# Swapping side chains on a nanobody against a HEPN domain protein

The target is a HEPN domain-containing protein from unclassified Candidatus Micrarchaeota.

Target sequence: MKKGEVRRIHPDAAQCRALLAKAEADLKAAEDNLKAGHYNWALAIAYNAMLTAGLALMAFKGYRASSDSHHLAVVKFCASILPAETTPLTNAFNHYRVRRHDVVYGEAGSVAPSEARKAVEKARELVSIIQDKTR

Starting nanobody, numbered sequentially along the chain: QVQLQESGGGLVQAGGSLRLSCAVSGITSVFLNYYWYRQAPGKQRELVAIIDDAGRTMYADSAKGRFTISRDNTKNTVYLQMDNLKPEDTAVYYCNAVDLFGVYWGQGTQVTVSS

A model of the two together, with the target as the first chain:
């Protein structure tokens, strides 16, 4: 992590819990939309759940993202804090951060079913690991 | 303290329009995302619209083409314009924000669409 991408704050377990509760609710919504065939929306929700869980980890550890490159700072924080065996998961998180720029309003079918399923799977895995690490 | 207060709900006939507002006070940092959720009686809360820190908008399939999320940075207010309303849009609508410090929810505003 470069200096200036995060800054120290007082750890906040209550905000960690609130962010994780939002992430979990959003994941259930993503799973429902996946089943309903709303693949673009399911991917969008899945990414937002990953972002929200990453912010929860930051609140737990006493950090916040800086004003520049906020989404990337959260990804980098997760990669630096979570165990090395989670690297495929934090790589997926970064992939969906970039992918979200390509998910364009309007066109059904721009996200393939398998892509949406993978995004929801990775989001579930990341939220679960962060839940375990913030107990 | 960041606080969110929704307004603009009410009773409207099918085919009508409403504009919901979410006034944000106590702002101390950059908001990453604003969200509108809704919860119909006996149903799970569902995400309807997102506007991110770059102003990019995304919508649930049920809302696409009828609802528009927007923000006014000078008034620190987020809006949901709802057109061509249907009875199935009846719900409590919640404003939600995520900033660099945490997550914040409004108390909700009731929208009732009569047939």
């Amino acid at each position: 992590m470069k200096k200036g991408e995060v800054r120290r704050i007082h750890p906040d377990a209550a905000q960690c819990r609130a962010l994780l509760a939002k992430a979990e609710a959003d994941l259930k919504a993503a799973e429902d939309n996946l089943k309903a065939g709303h693949y673009n929306w399911a991917l969008a929700i899945a990414y937002n759940a990953m972002l929200t869980a990453g912010l929860a980890l930051m609140a737990f550890k006493g950090y916040r993202a800086s004003s520049d490159s906020h989404h990337l700072a959260v990804v980098k924080f997760c990669a630096s804090i979570l165990p090395a065996e989670t690297t495929p998961l934090t790589n997926a998180f970064n992939h969906y951060r970039v992918r979200r720029h390509d998910v364009v309003y309007g066109e059904a079918g721009s996200v393939a079913p398998s892509e949406a399923r993978k995004a929801v799977e990775k989001a579930r895995e990341l939220v679960s690991i962060i839940q375990d690490k913030t107990r | 303290q960041v606080q969110l207060q929704e307004s603009g709900g009410g009773l409207v006939q099918a085919g009508g329009s409403l504009r919901l507002s979410c006034a944000v006070s106590g702002i101390t940092s950059v908001f990453l995302n604003y969200y509108w959720y809704r919860q119909a009686p006996g149903k799970q809360r569902e995400l309807v619209a997102i506007i991110d820190d770059a102003g990019r908008t995304m919508y649930a399939d049920s809302a696409k083409g009828r609802f528009t999320i927007s923000r006014d940075n000078t008034k620190n207010t987020v809006y949901l314009q709802m057109d061509n309303l249907k009875p199935e849009d009846t719900a409590v609508y919640y404003c939600n924000a995520v900033d660099l410090f945490g997550v914040y929810w409004g108390q909700g505003t009731q929208v009732t669409v009569s047939s």

All structures and outcomes here are computed predictions about the interface, not measurements.

## V30→T and D53→E

In the nanobody, V30 of CDR1 rests against target H70, while D53 of CDR2 grazes target H70 and H71. What do a polar threonine and a longer acid do here?

Result: The pair is predicted to be helpful, and this variant becomes the incumbent, the design that further swaps build on. T30 has no lasting contact and E53 only brushes H71, so the contacts do not explain the gain.

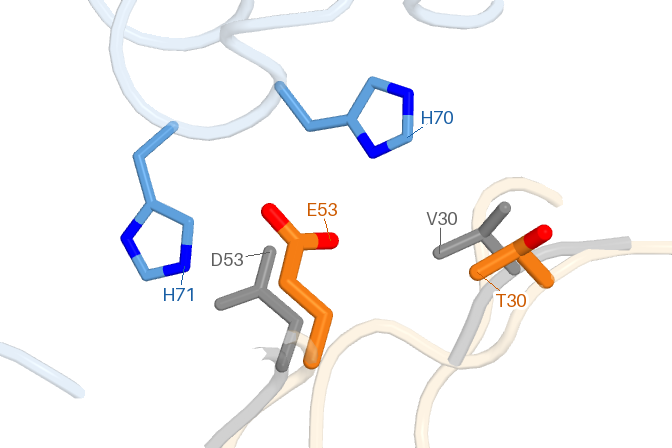
D53→E and V30→T near target H70 and H71, with old side chains gray, new ones orange and target residues blue. The close-ups each come from a single predicted structure, whose polar contacts are dashed; the text goes by what most predictions agree on, which may be fewer bonds.

## Y59→E and L100→S

Binder Y59 in CDR2 skims target W41, and L100 in CDR3 lies against target R64, A65 and H70. How do two more polar residues fare?

Result: Together they are predicted to be helpful, and both carry forward. E59 still skims W41, S100 keeps only R64, and binder N33 and N96 lose hydrogen bonds. These thinner contacts offer no clear reason, and neither swap can be credited alone.

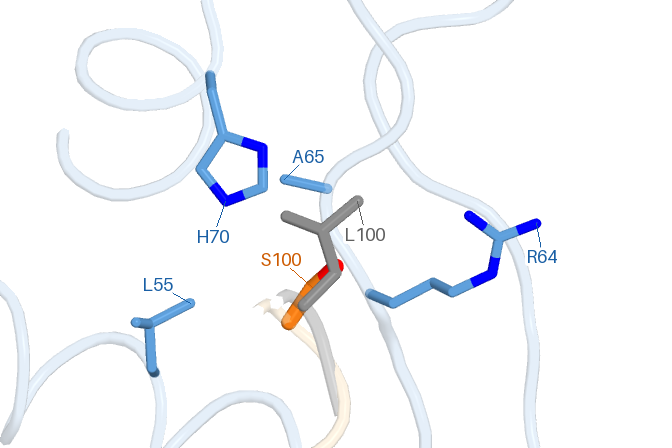
L100→S beside target L55, R64, A65 and H70.

## N96→P

At the base of CDR3, binder N96 leans on target K22. Can proline take its place?

Result: The swap is predicted to be harmful, so the incumbent stays. P96 loses touch with K22, although binder N33 regains a hydrogen bond to target N48. Proline lacks both a polar side chain and a backbone NH, and either absence may matter.

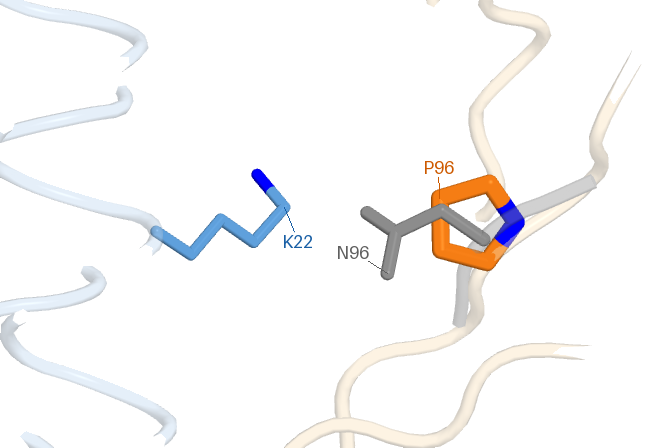
N96→P next to target K22.

## Y35→T and V103→L

Binder Y35 in CDR1 contacts target K22 and N48, hydrogen-bonding to the latter. Binder V103 in CDR3 sits against target A18, L19 and K22, with a backbone hydrogen bond to Q15. What if the first shrinks and the second grows?

Result: This variant is predicted to be harmful and is set aside. L103 preserves valine's contacts, whereas T35 hardly reaches K22, making the missing tyrosine the likelier cause.

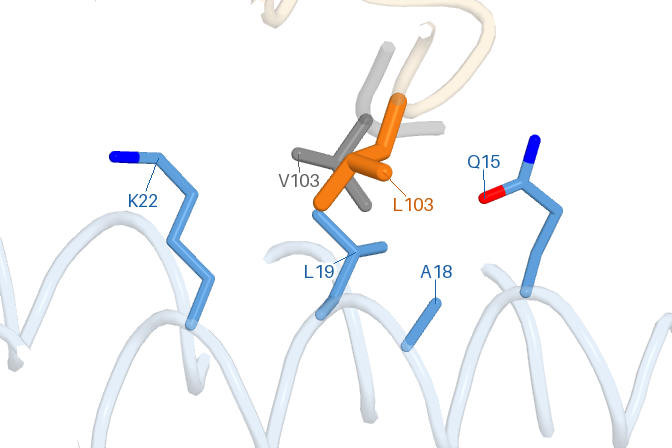
V103→L among target Q15, A18, L19 and K22.

## F31→S

The ring of binder F31, in CDR1, presses on target H70. What happens with a small hydroxyl side chain instead?

Result: Serine is predicted to be very harmful, and F31 stays. S31 hydrogen-bonds to the backbone of target S67, but that bond and two gains elsewhere apparently cannot replace a broad aromatic surface.

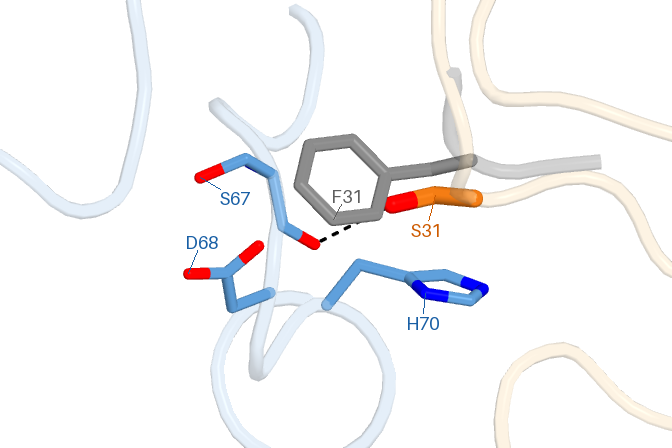
F31→S with target S67, D68 and H70.

## Y35→N

Binder Y35 spans target K22 and N48 and hydrogen-bonds to N48. Can asparagine, another hydrogen-bonding residue, do that job?

Result: The change is predicted to be harmful and is dropped. N35 only grazes both partners, and binder S100 loses target R64. Like threonine, asparagine is probably too short to reach across.

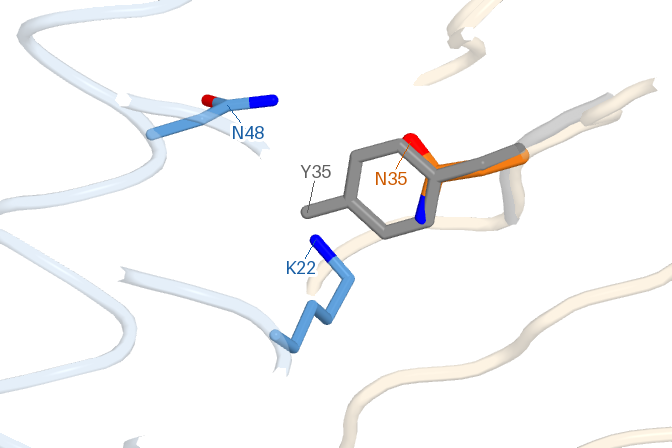
Y35→N facing target K22 and N48.

## D52→K and D99→G

Binder D52 in CDR2 has no consistent partner, and D99 in CDR3 just brushes target L55. What follows from reversing one charge and removing the other?

Result: The combination is predicted to be very harmful, leaving the incumbent in place. The variant cannot be positioned reliably on the target, so there are no contacts to interpret. Altered charge or a looser CDR3 could be responsible.

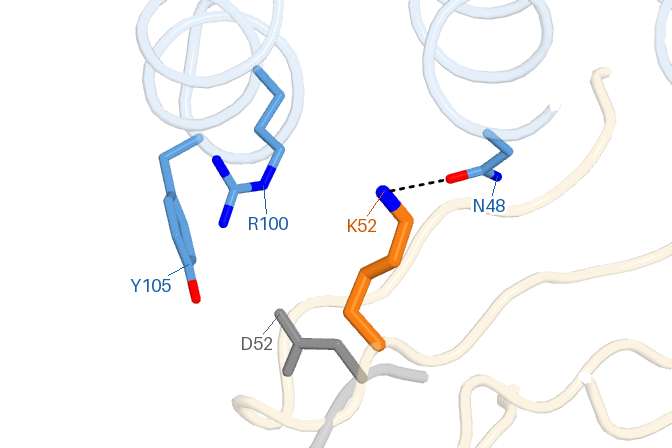
D52→K with target N48, R100 and Y105.

## N33→E

In CDR1, binder N33 makes glancing contact with target L51 and H71. Does a longer, acidic side chain suit this spot?

Result: Glutamate is predicted to be very harmful and is not kept. E33 does hydrogen-bond to H71, but partly burying a charge near leucine may cost more than the bond returns.

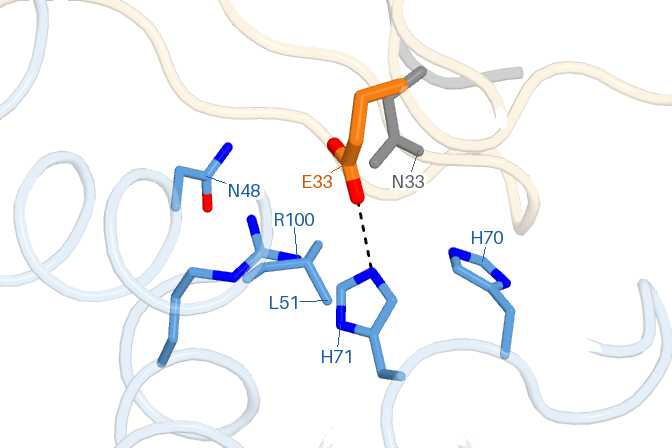
N33→E amid target N48, L51, H70, H71 and R100.

## D52→H and V103→T

Binder D52 lacks a stable contact, while binder V103 lies on target A18, L19 and K22 and bonds through its backbone to Q15. How do histidine and threonine compare?

Result: They are predicted to be very harmful together, and the incumbent holds. H52 meets target V104, and binder A54 and R56 gain contacts nearby, but T103 loses Q15 and K22. The nanobody may be shifting toward CDR2 at CDR3's expense, though either swap could be at fault.

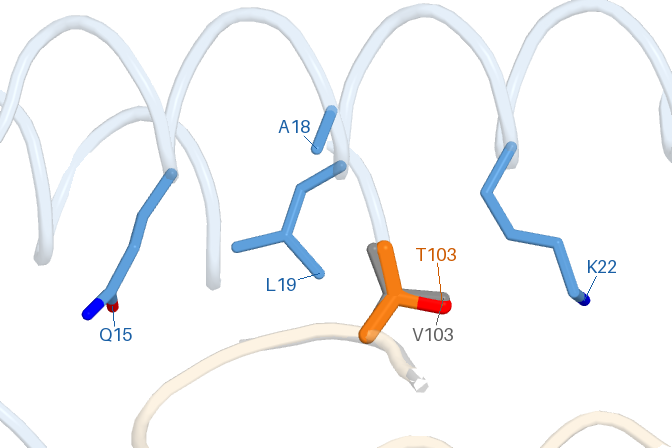
V103→T against target Q15, A18, L19 and K22.

## F101→R and V103→K

In CDR3, binder F101 rests on target R64, and binder V103 covers target A18, L19 and K22 beside its bond to Q15. What do two positive charges do?

Result: Predicted to be very harmful, the pair is discarded. No dependable binding arrangement emerges. Repulsion from target K22 and R64 is plausible, but remains a guess.

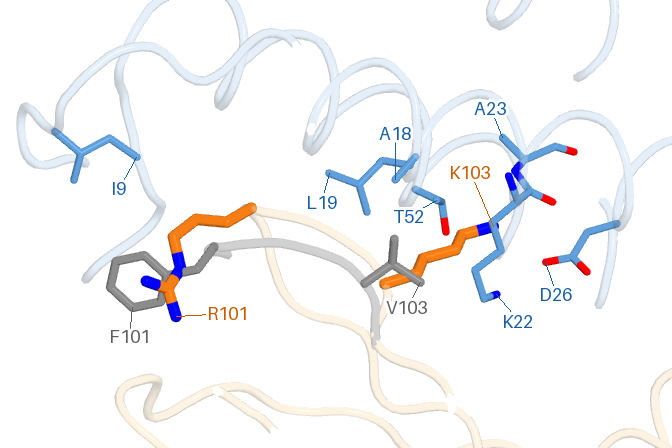
V103→K and F101→R, laid onto the incumbent's pose, with target I9, A18, L19, K22, A23, D26 and T52.

## F101→G

Binder F101 lays its ring against target R64. What if the side chain goes altogether?

Result: Glycine is predicted to be helpful, giving a new incumbent. G101 merely grazes target Q15, and binder S100 leaves R64. However, binder F31 gains target S67 and D68, and N96 recovers its hydrogen bond to target K22. A smaller, more flexible residue may let the loops settle better.

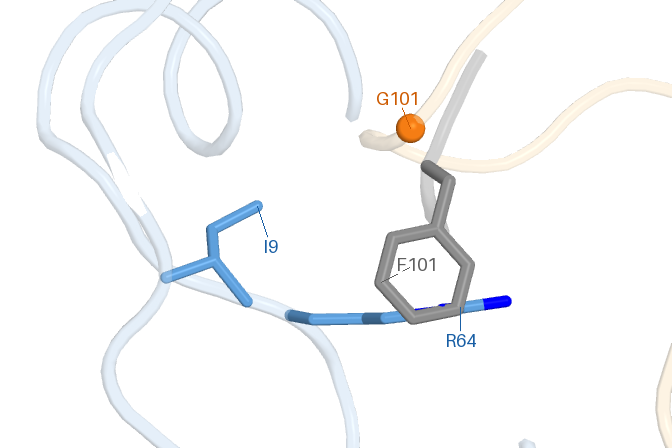
F101→G near target I9 and R64.

## E59→Y and D99→N

Binder E59 lightly touches target W41, and D99 now forms a salt bridge with target R64. Does neutralizing both acids matter?

Result: The pair is predicted to be harmless but no better, so the incumbent remains. Y59 skims W41, and N99 only brushes target L19, L55 and R64. New contacts from binder L32, N33 and M58 may offset the loss of the bridge and of F31's packing.

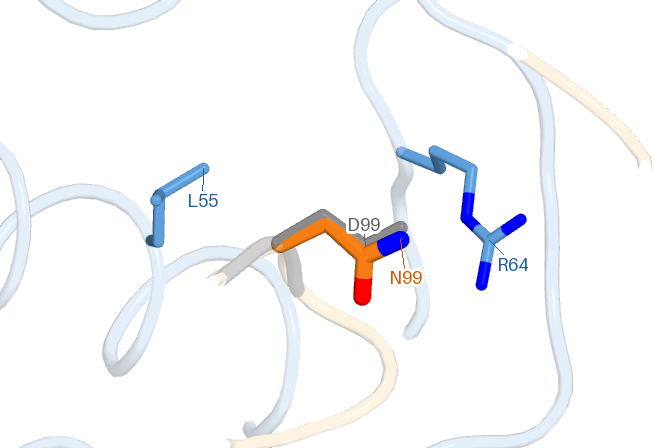
D99→N beside target L55 and R64.

## R56→G

Binder R56 in CDR2 lies against target H101 and hydrogen-bonds to it, while sitting near the positive target R100. What does removing this side chain do?

Result: The swap is predicted to be harmless, with no gain to carry forward. G56 faintly contacts target V104 and Y105. Relief from repulsion may balance the lost H101 contacts, though contacts shift elsewhere too.

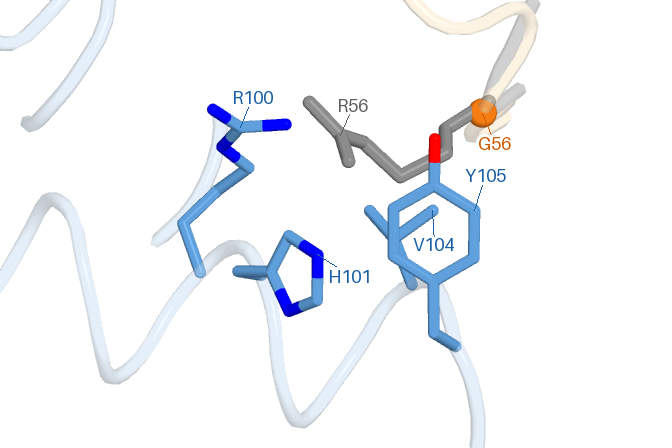
R56→G with target R100, H101, V104 and Y105.

## N33→F

In this incumbent, binder N33 hydrogen-bonds to target H71. How does an aromatic ring fare there?

Result: Phenylalanine is predicted to be harmful, so N33 stays. F33 nestles against target N48, L51 and H71, but the hydrogen bond goes, binder F31 loses S67 and D68, and Y35 no longer presses on N48. The rigid ring may crowd its neighbors.

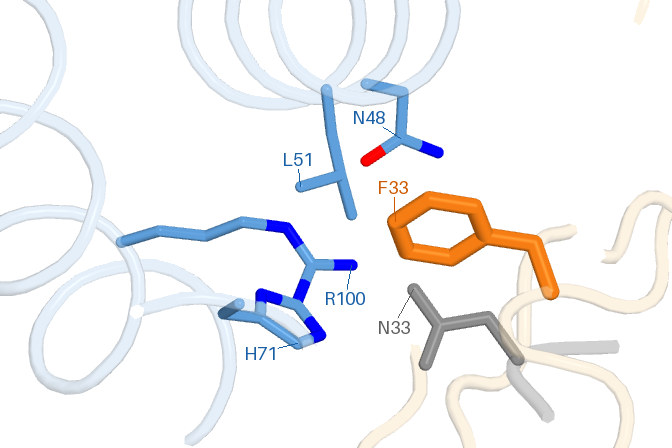
N33→F among target N48, L51, H71 and R100.

## N33→M and E59→Y

Binder N33 bonds to target H71, and E59 grazes target W41. What about a flexible methionine, paired with the original tyrosine?

Result: This variant is predicted to be harmless, about level with the incumbent, which stays. M33 leans on target L51, and Y59 remains marginal at W41. Methionine may fit because it has neither glutamate's charge nor phenylalanine's rigid bulk, although it is not tested alone.

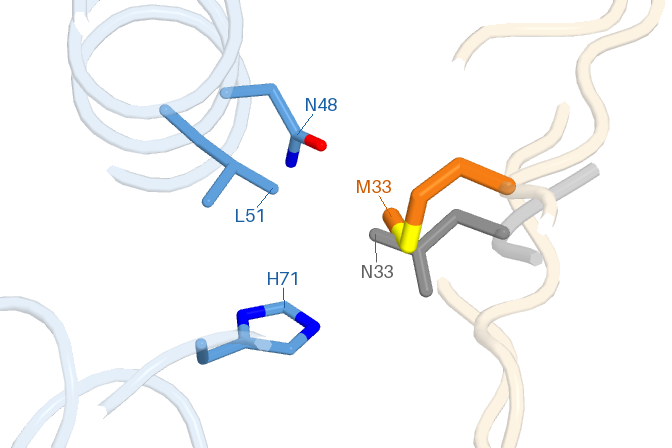
N33→M near target N48, L51 and H71.

## What this target wants

The best design carries V30→T, D53→E, Y59→E, L100→S and F101→G. It is predicted to be far better than the start, with a confidently modelled interface.

Its sequence: QVQLQESGGGLVQAGGSLRLSCAVSGITSTFLNYYWYRQAPGKQRELVAIIDEAGRTMEADSAKGRFTISRDNTKNTVYLQMDNLKPEDTAVYYCNAVDSGGVYWGQGTQVTVSS

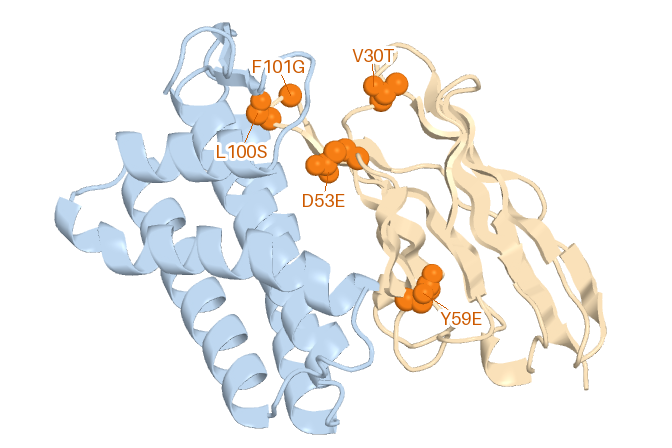
The whole final complex, with the target pale blue, the binder pale orange and side chains that differ from the start as orange spheres.

The predictions favor aromatics at binder positions 31 and 35: F31 against the target's S67–D68 loop, and Y35 reaching N48. Binder L47, I50, M58 and A60 form a hydrophobic patch around target W41, and Y37 hydrogen-bonds to target K22 and D26, though no variant tests these five. Binder N96 also bonds to K22, and position 33 appears to suit an uncharged, nonaromatic residue.

Acids complement the target's arginines, with binder D52 bridging to R100 and D99 to R64, although the latter bridge appears dispensable. In CDR3, the predictions favor glycine at 101, while V98, S100 and V103 cover a nonpolar target surface that includes A18, L19 and L55. Keeping an acid at 52 and a hydrophobic residue at 103 looks prudent, but both are changed only in paired swaps.

The predictions disfavor short polar replacements for the two CDR1 aromatics, glutamate or phenylalanine at 33, proline at 96, and positive charges at 101 and 103 together. A new hydrogen bond or extra packing is not enough by itself, because it has to be weighed against what the swap displaces.